User: The target is a Flavobacterium protein containing a GreA/GreB transcription elongation factor C-terminal domain, and the binder is a nanobody.

Target: MKYEKVVVDKKELEVLKTLFSTIHNGKDKTYRLSFDKLMEEIKKAMVLDSSKMPLDVIRLNSVVTIKTDFGGEKKFQIVIPSKSDLSQNKLSVMAPMGLALFGYAENDEVKWEFPSGLNTIRITKVEQPL

Starting nanobody: EVQLVESGGGLVQAGGSLRLFCAASGFLSDDYFISWLRQAPGKRREWVALIASTGKTRYADSVKDRFTISRDNAKNTVSLQMNSLKPEDTAIYFCARANFLYFQGSEDSYDYWGQGTQVTVSS

In silico complex, binder last:
């Protein structure tokens, strides 16, 4: 973990808090566990002004390339829920994978639970649009 | 619309073999994987095996080395070869599809389910 903790833009943190506050219909208990994990990580996060954010950190609108043990290489853009479109590889930050990756850096490894045990997701590239 | 249909279930003696099939219409994207799950009478449904679009596989410990999952991309089918069957393998077997990016390790992560096929292993 390059920065030893999740790194978050201060303005984007406020966007995430707003999105979190609209999730009160906790119908998916598995989703709730992933959400609670992210909330714990955010409590310990390095929160920076936008001008100080590293270019290799996953943010809103970042294009992320990952490699997994069994799903191969995947490339997608992290977006707010209203912009989500899986046919265009636009993944909501509020989706399980989005919650798992947000604030991690290029070359970080993230542990992710599958039915048969822990799996490793390697973040191989982070690109910032504009 | 995505549709999953299981077949190949039946009655078999202990020590025997069966091959299950899952026919998938609309199985179109590298982002999805197929799992087999099973539910024995009076038990919770349990995960058995999965196969990813890359051909990578995973197995529950209870079936490792006895069951083999495979896929035939030309036919859009996934199969489960079950060898050395035991009475404890008696269950309804389901195939289900999940998106890799949304998967959380629970049944709620599967977006499409087959109706199930019965496997009965007599002692």
């Amino acid at each position: 973990m390059k920065y030893e903790k999740v790194v978050v833009d201060k303005k984007e943190l406020e966007v995430l808090k707003t999105l979190f506050s609209t999730i009160h219909n906790g119908k998916d208990k598995t989703y709730r566990l992933s959400f609670d994990k992210l909330m714990e990580e955010i409590k310990k996060a390095m929160v920076l002004d936008s001008s100080k954010m590293p270019l290799d950190v996953i943010r809103l609108n970042s294009v992320v390339t990952i490699k997994t043990d069994f799903g191969g290489e995947k490339k997608f853009q992290i977006v707010i829920p209203s912009k989500s479109d899986l046919s265009q590889n636009k993944l909501s930050v509020m989706a399980p994978m989005g919650l798992a990756l947000f604030g991690y850096a290029e070359n970080d490894e993230v542990k992710w639970e599958f039915p048969s045990g822990l799996n490793t997701i390697r973040i191989t590239k982070v690109e910032q649009p504009l | 619309e995505v549709q999953l249909v299981e077949s190949g279930g039946g009655l078999v003696q202990a020590g025997g073999s069966l091959r299950l099939f899952c026919a998938a219409s609309g199985f179109l994207s590298d982002d999805y994987f197929i799992s087999w799950l099973r539910q024995a009478p009076g038990k919770r449904r349990e995960w058995v095996a999965l196969i990813a679009s890359t051909g990578k596989t995973r197995y529950a410990d209870s079936v490792k080395d006895r069951f083999t999952i495979s896929r035939d991309n030309a036919k859009n089918t996934v199969s489960l070869q079950m060898n050395s069957l035991k009475p404890e393998d008696t269950a309804i077997y389901f195939c289900a599809r999940a998106n890799f990016l949304y998967f959380q390790g629970s049944e709620d992560s599967y977006d499409y389910w087959g109706q199930g096929t019965q496997v009965t292993v007599s002692s």

What is the site like?

Reply: The structures and binding effects here are all predictions; none are measured. The site combines target strands carrying K74, F76, L91 and W112, loops carrying F70, L86, F114 and P115, and helices carrying T30, P96 and M97. Nanobody numbering is sequential.

User: Round 1 is S106→T, at a CDR3 position without steady target contact. Is the target held more firmly?

Reply: No, just as firmly in the prediction. Threonine finds no lasting partner either, so the starting design remains the baseline, the best so far.

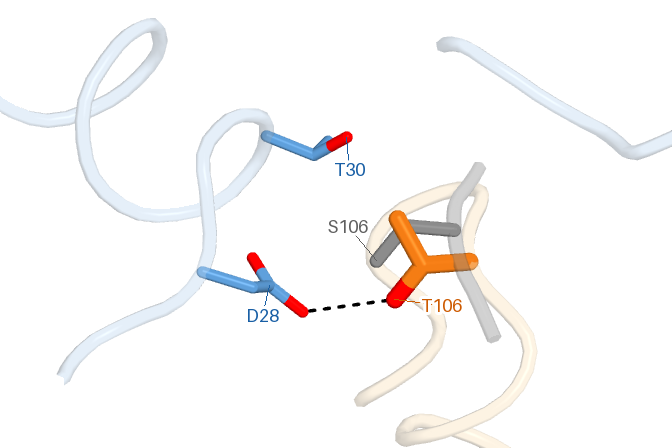
S106→T near target D28 and T30, with the old side chain gray, the new orange and target residues blue. Each close-up shows one of several predicted models, with close polar atoms joined by dashes; the discussion ignores those that don't recur across predictions.

User: In CDR3, N99 grazes target L86, while L101 rests against target F76, L91 and M97, sharing a backbone hydrogen bond with M97. Does N99→P/L101→I sacrifice binding strength?

Reply: Yes, predicted strength falls. No reliable pose emerges. Proline's rigidity or isoleucine's branching may distort the loop, but neither replacement is isolated.

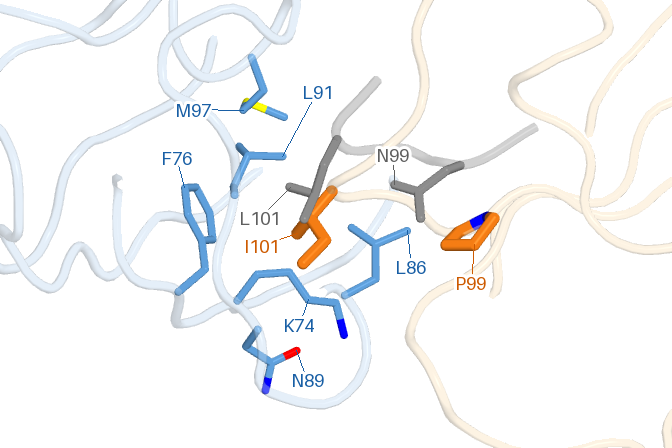
N99→P/L101→I beside target F76, L86, L91 and M97.

User: CDR2's A52 touches target F70. Does A52→L bind more tightly or more loosely than the baseline?

Reply: Neither; it is predicted to bind about as well, so alanine stays. Leucine still meets F70, but binder T54 loses its contacts with target F70 and G71, perhaps offsetting the added nonpolar surface.

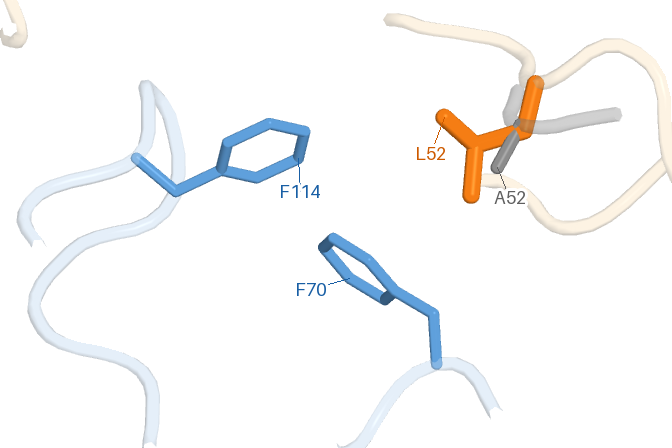
A52→L beside target F70 and F114.

User: CDR3's D108 only brushes target K29. Should D108→L bind worse?

Reply: No, about the same is expected, and the baseline stands. Leucine makes no steady contact. Binder K56 and R58 lose hydrogen bonds to target D69 and N119, suggesting those bonds contribute little.

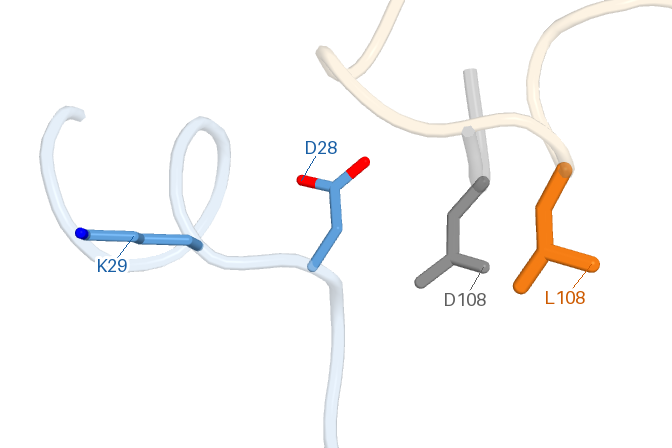
D108→L near target D28 and K29.

User: CDR1's D30 makes a backbone hydrogen bond to target K74. CDR3's F103 makes one to target W112 and lies against F114 and P115. Does D30→T/F103→I improve binding?

Reply: No, it makes predicted binding worse. The complex cannot be placed with confidence. Losing the aromatic ring is a plausible cause, though either replacement could be responsible.

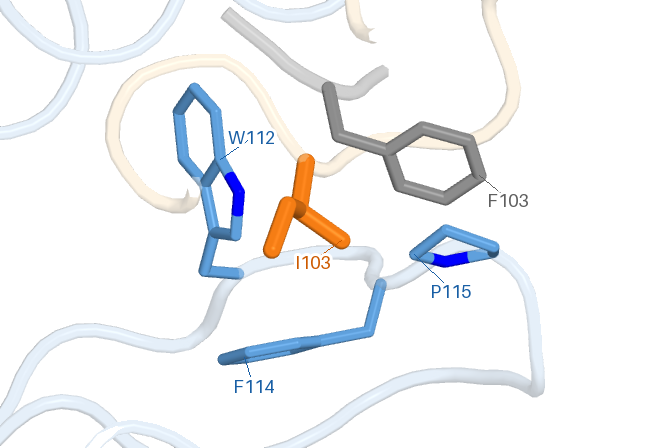
F103→I beside target W112, F114 and P115.

User: CDR3's Y102 contacts target L86, L91, A95 and P96. Does Y102→L leave the target bound more firmly?

Reply: Yes, more firmly as modelled, and this becomes the baseline. Leucine keeps only the L86 contact, and binder K56 and R58 lose their hydrogen bonds. A smaller side chain may let the loop settle, but the contacts do not explain the gain.

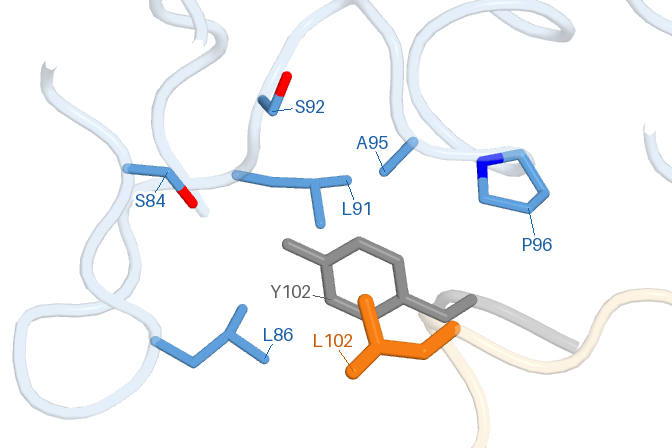
Y102→L among target L86, L91, A95 and P96.

User: CDR2's R58 now forms a salt bridge with target D69 and touches F70 and S116. Does R58→K cost binding strength?

Reply: No, predicted strength is preserved, and the baseline is unchanged. Lysine keeps the packing without the salt bridge, which seems dispensable. Binder F103 regains its backbone bond to target W112.

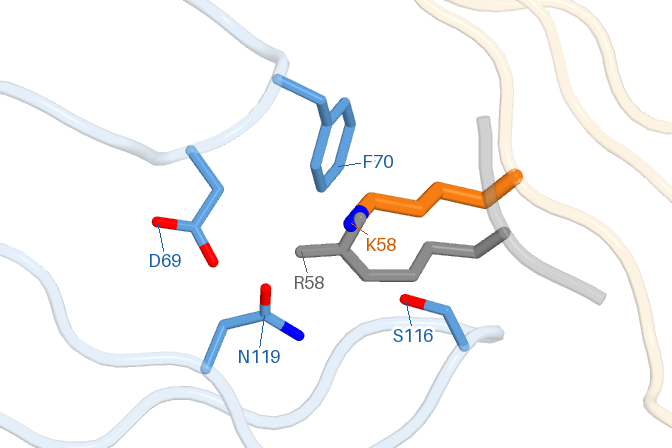
R58→K beside target D69, F70 and S116.

User: CDR1's F33 sits against target P115. Does F33→R tighten or loosen binding?

Reply: It is predicted to loosen it greatly. There is no trustworthy pose to inspect, but burying a charge against this nonpolar patch is probably costly.

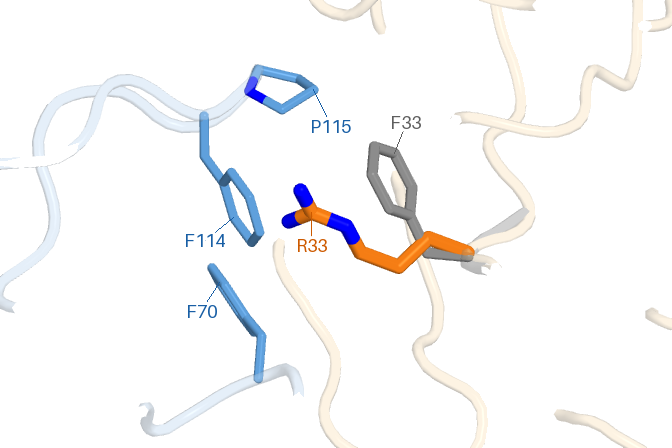
F33→R laid onto the earlier design's pose, near target F70, F114 and P115.

User: CDR2's T57 has no stable target contact. Should T57→L bind worse than the baseline?

Reply: No, it is computed to bind about the same, and threonine stays. Leucine also stays clear of the target, which likely explains the tolerance, although binder F103 recovers its bond to target W112.

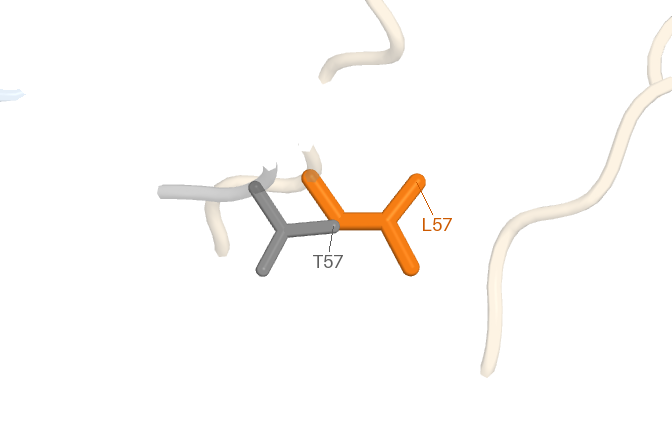
T57→L, with no target residue close enough to draw.

User: Binder F103 lies against target F114 and P115. Does F103→L improve binding?

Reply: No, predicted binding is far worse. No dependable pose results, but leucine is also hydrophobic, so the ring's size or flat shape probably matters.

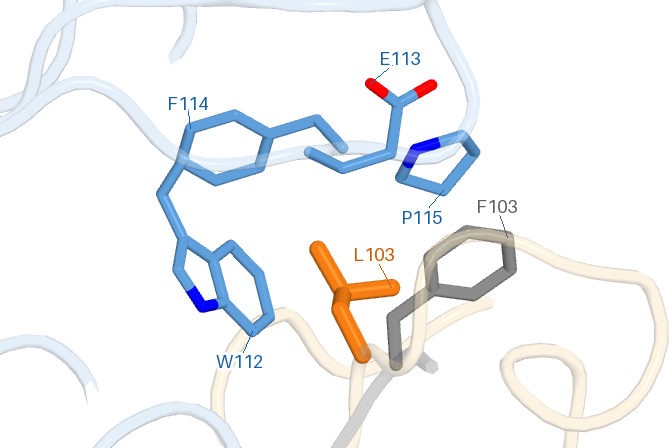
F103→L beside target W112, E113, F114 and P115.

User: CDR2's K56 leans on target F70. Does K56→V hold the target more firmly?

Reply: Yes, more firmly by prediction, so it joins the baseline. Valine keeps the F70 contact, plausibly suiting the ring better as a compact, uncharged neighbor. Binder L50 shifts from target F70 to F114, while binder D30 and F100 let go of target K74 and T68, respectively.

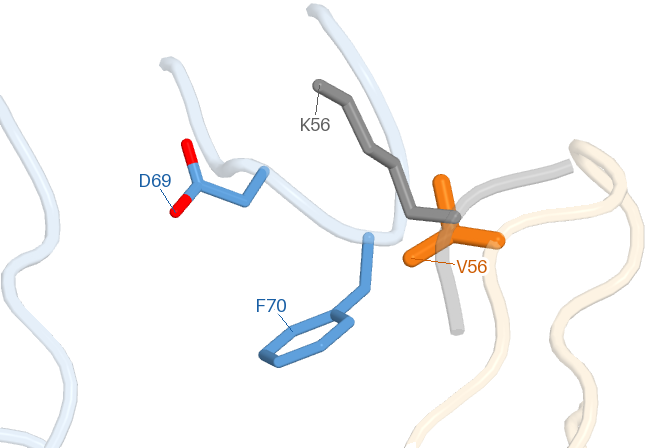
K56→V beside target D69 and F70.

User: Binder R58 now touches target S116, and binder L101 meets target K74, F76 and M97. Does R58→K/L101→Y sacrifice strength?

Reply: No, predicted strength improves, and both replacements enter the baseline. Lysine adds target F70, while tyrosine adds target L91 and retains the backbone bond to M97. Binder F33 and L50 also reach F70. The larger ring may fill its space better. R58→K alone is neutral on an earlier baseline, which points toward tyrosine without proving it.

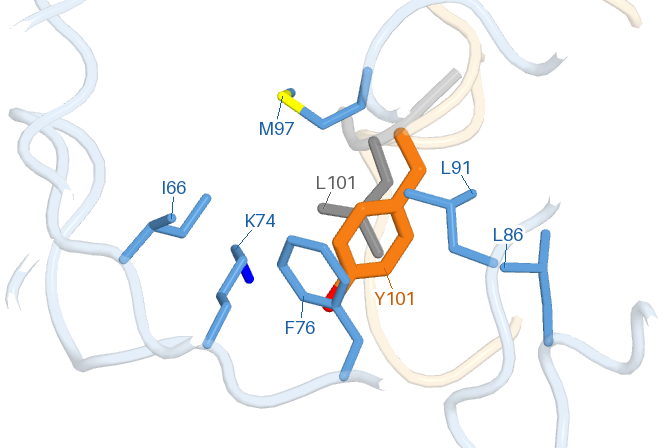
L101→Y among target K74, F76, L91 and M97.

User: CDR3's G105 shares a backbone hydrogen bond with target E113. Does G105→L bind more tightly or more loosely?

Reply: More loosely, in the prediction. Leucine touches E113, but the hydrogen bond disappears. Glycine may permit a backbone shape that leucine resists.

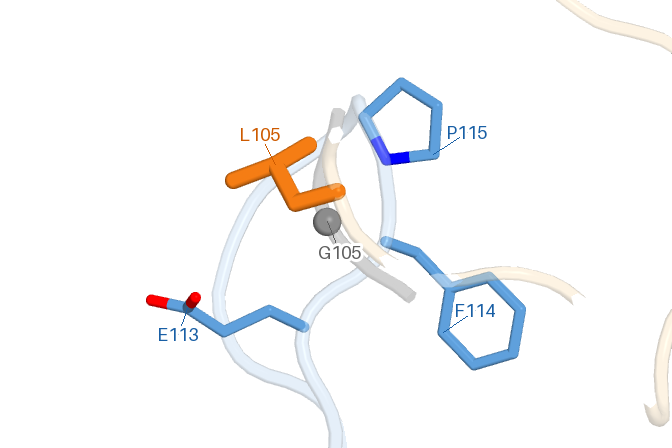
G105→L beside target E113, F114 and P115.

User: CDR2's T54 touches target F70 and hydrogen-bonds to its backbone, while binder Y101 contacts target K74, F76, L91 and M97. Should T54→H/Y101→L bind worse?

Reply: Yes, far worse as modelled. Histidine merely grazes target G71, and leucine gives up K74 and L91. Binder G105 also loses its bond to target E113. Weakening both loops' contacts may explain the drop, though each replacement's share is unknown.

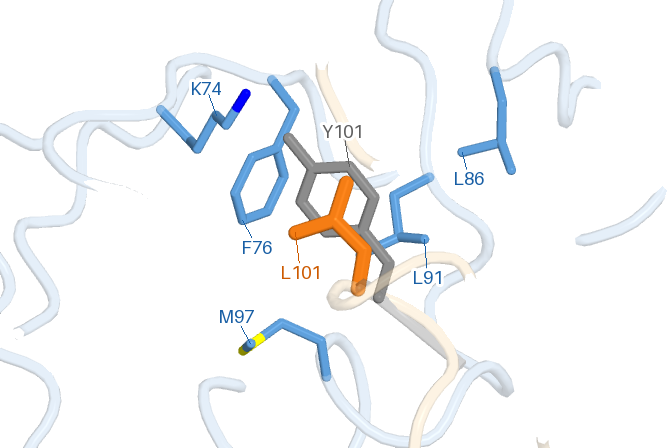
Y101→L among target K74, F76, L91 and M97.

User: CDR3's Q104 hydrogen-bonds to the backbone of target T30 and fits against T30, P96 and W112. Does Q104→T improve binding?

Reply: No, it worsens predicted binding. Threonine still touches T30 and P96 but loses the hydrogen bond and W112, probably because it is too short. Binder F103's bond to W112 also goes, and binder D108 approaches the like-charged target D28.

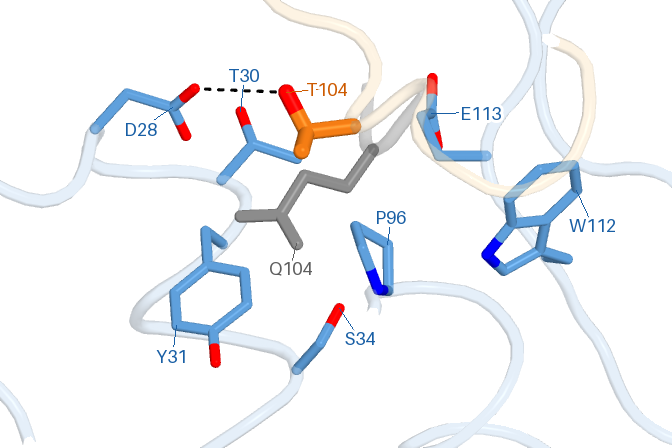
Q104→T near target D28, T30, P96 and W112.

User: Binder F103 now contacts target E113, F114 and P115, with its backbone bonded to W112. On this baseline, does F103→L hold the target more firmly?

Reply: No, far less firmly, the prediction says. Leucine touches W112, F114 and P115, but the backbone bond and E113 contact are gone. The ring may both cover this surface and position the loop.

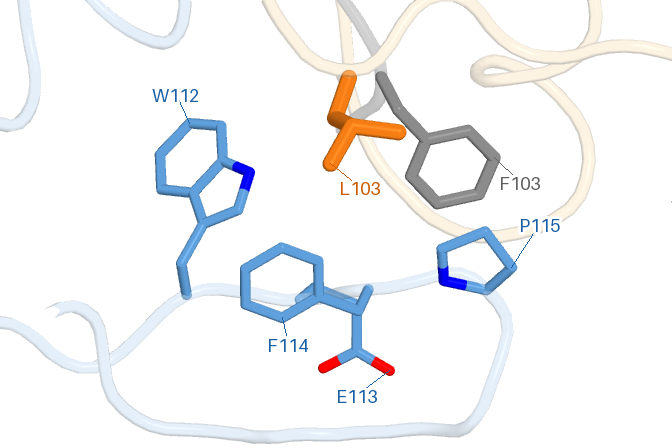
F103→L near target W112, E113, F114 and P115.

User: CDR3's F100 nestles among target I66, K74, M97 and F114. Does F100→N sacrifice strength?

Reply: No, computed strength is preserved, though the baseline keeps phenylalanine. Asparagine instead touches target F70 and makes a backbone bond to W112, while binder T54 and V56 pick up target D69. That rearrangement may compensate for the lost packing.

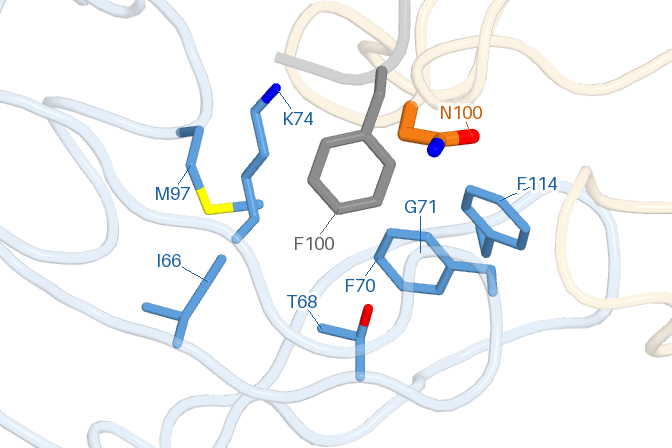
F100→N among target I66, F70, K74, M97 and F114.

User: Binder N99 skims target L86, and binder Q104 spans target T30, P96 and W112. Does N99→H/Q104→T bind more tightly or more loosely?

Reply: More loosely, as predicted. Histidine settles against L86, but threonine again loses the T30 hydrogen bond and the W112 contact. This resembles Q104→T alone, suggesting histidine cannot make up the loss.

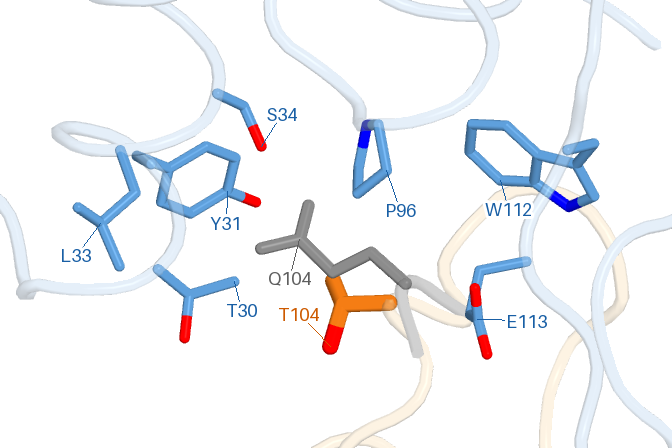
Q104→T beside target T30, S34, P96 and W112.

User: Which design is best overall?

Reply: The one carrying K56→V/R58→K/L101→Y/Y102→L, which is predicted to bind far better than the start and has a confidently modelled interface.

Final nanobody: EVQLVESGGGLVQAGGSLRLFCAASGFLSDDYFISWLRQAPGKRREWVALIASTGVTKYADSVKDRFTISRDNAKNTVSLQMNSLKPEDTAIYFCARANFYLFQGSEDSYDYWGQGTQVTVSS

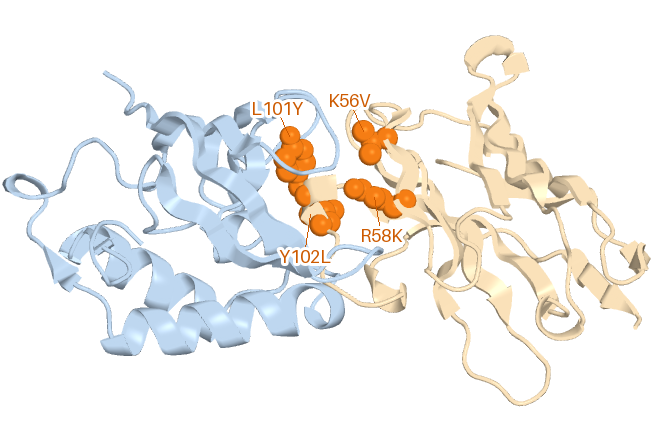
The whole final complex, with the target pale blue, the binder pale orange and side chains that differ from the start as orange spheres.

User: What does this target want from a binder?

Reply: The predictions favor a CDR3 that combines aromatic packing with backbone hydrogen bonds. That means binder F103 against target F114 and P115, and probably tyrosine at 101 against target F76, L91 and M97. They also favor leucine over tyrosine at 102, glutamine's long polar side chain at 104 to reach target T30, and glycine at 105 to pair with target E113.

Around target F70, they favor binder F33 and a small nonpolar residue at 56, with T54 supplying a hydrogen bond and either lysine or arginine at 58. Binder positions 52, 57, 100, 106 and 108 tolerate the replacements tried without gaining from them.

They disfavor arginine at 33 and leucine at 103 most clearly, followed by a shorter side chain at 104 or bulk at 105. T54→H/Y101→L fares very poorly, and N99→P/L101→I and D30→T/F103→I also lose ground, but those warnings apply to the pairs.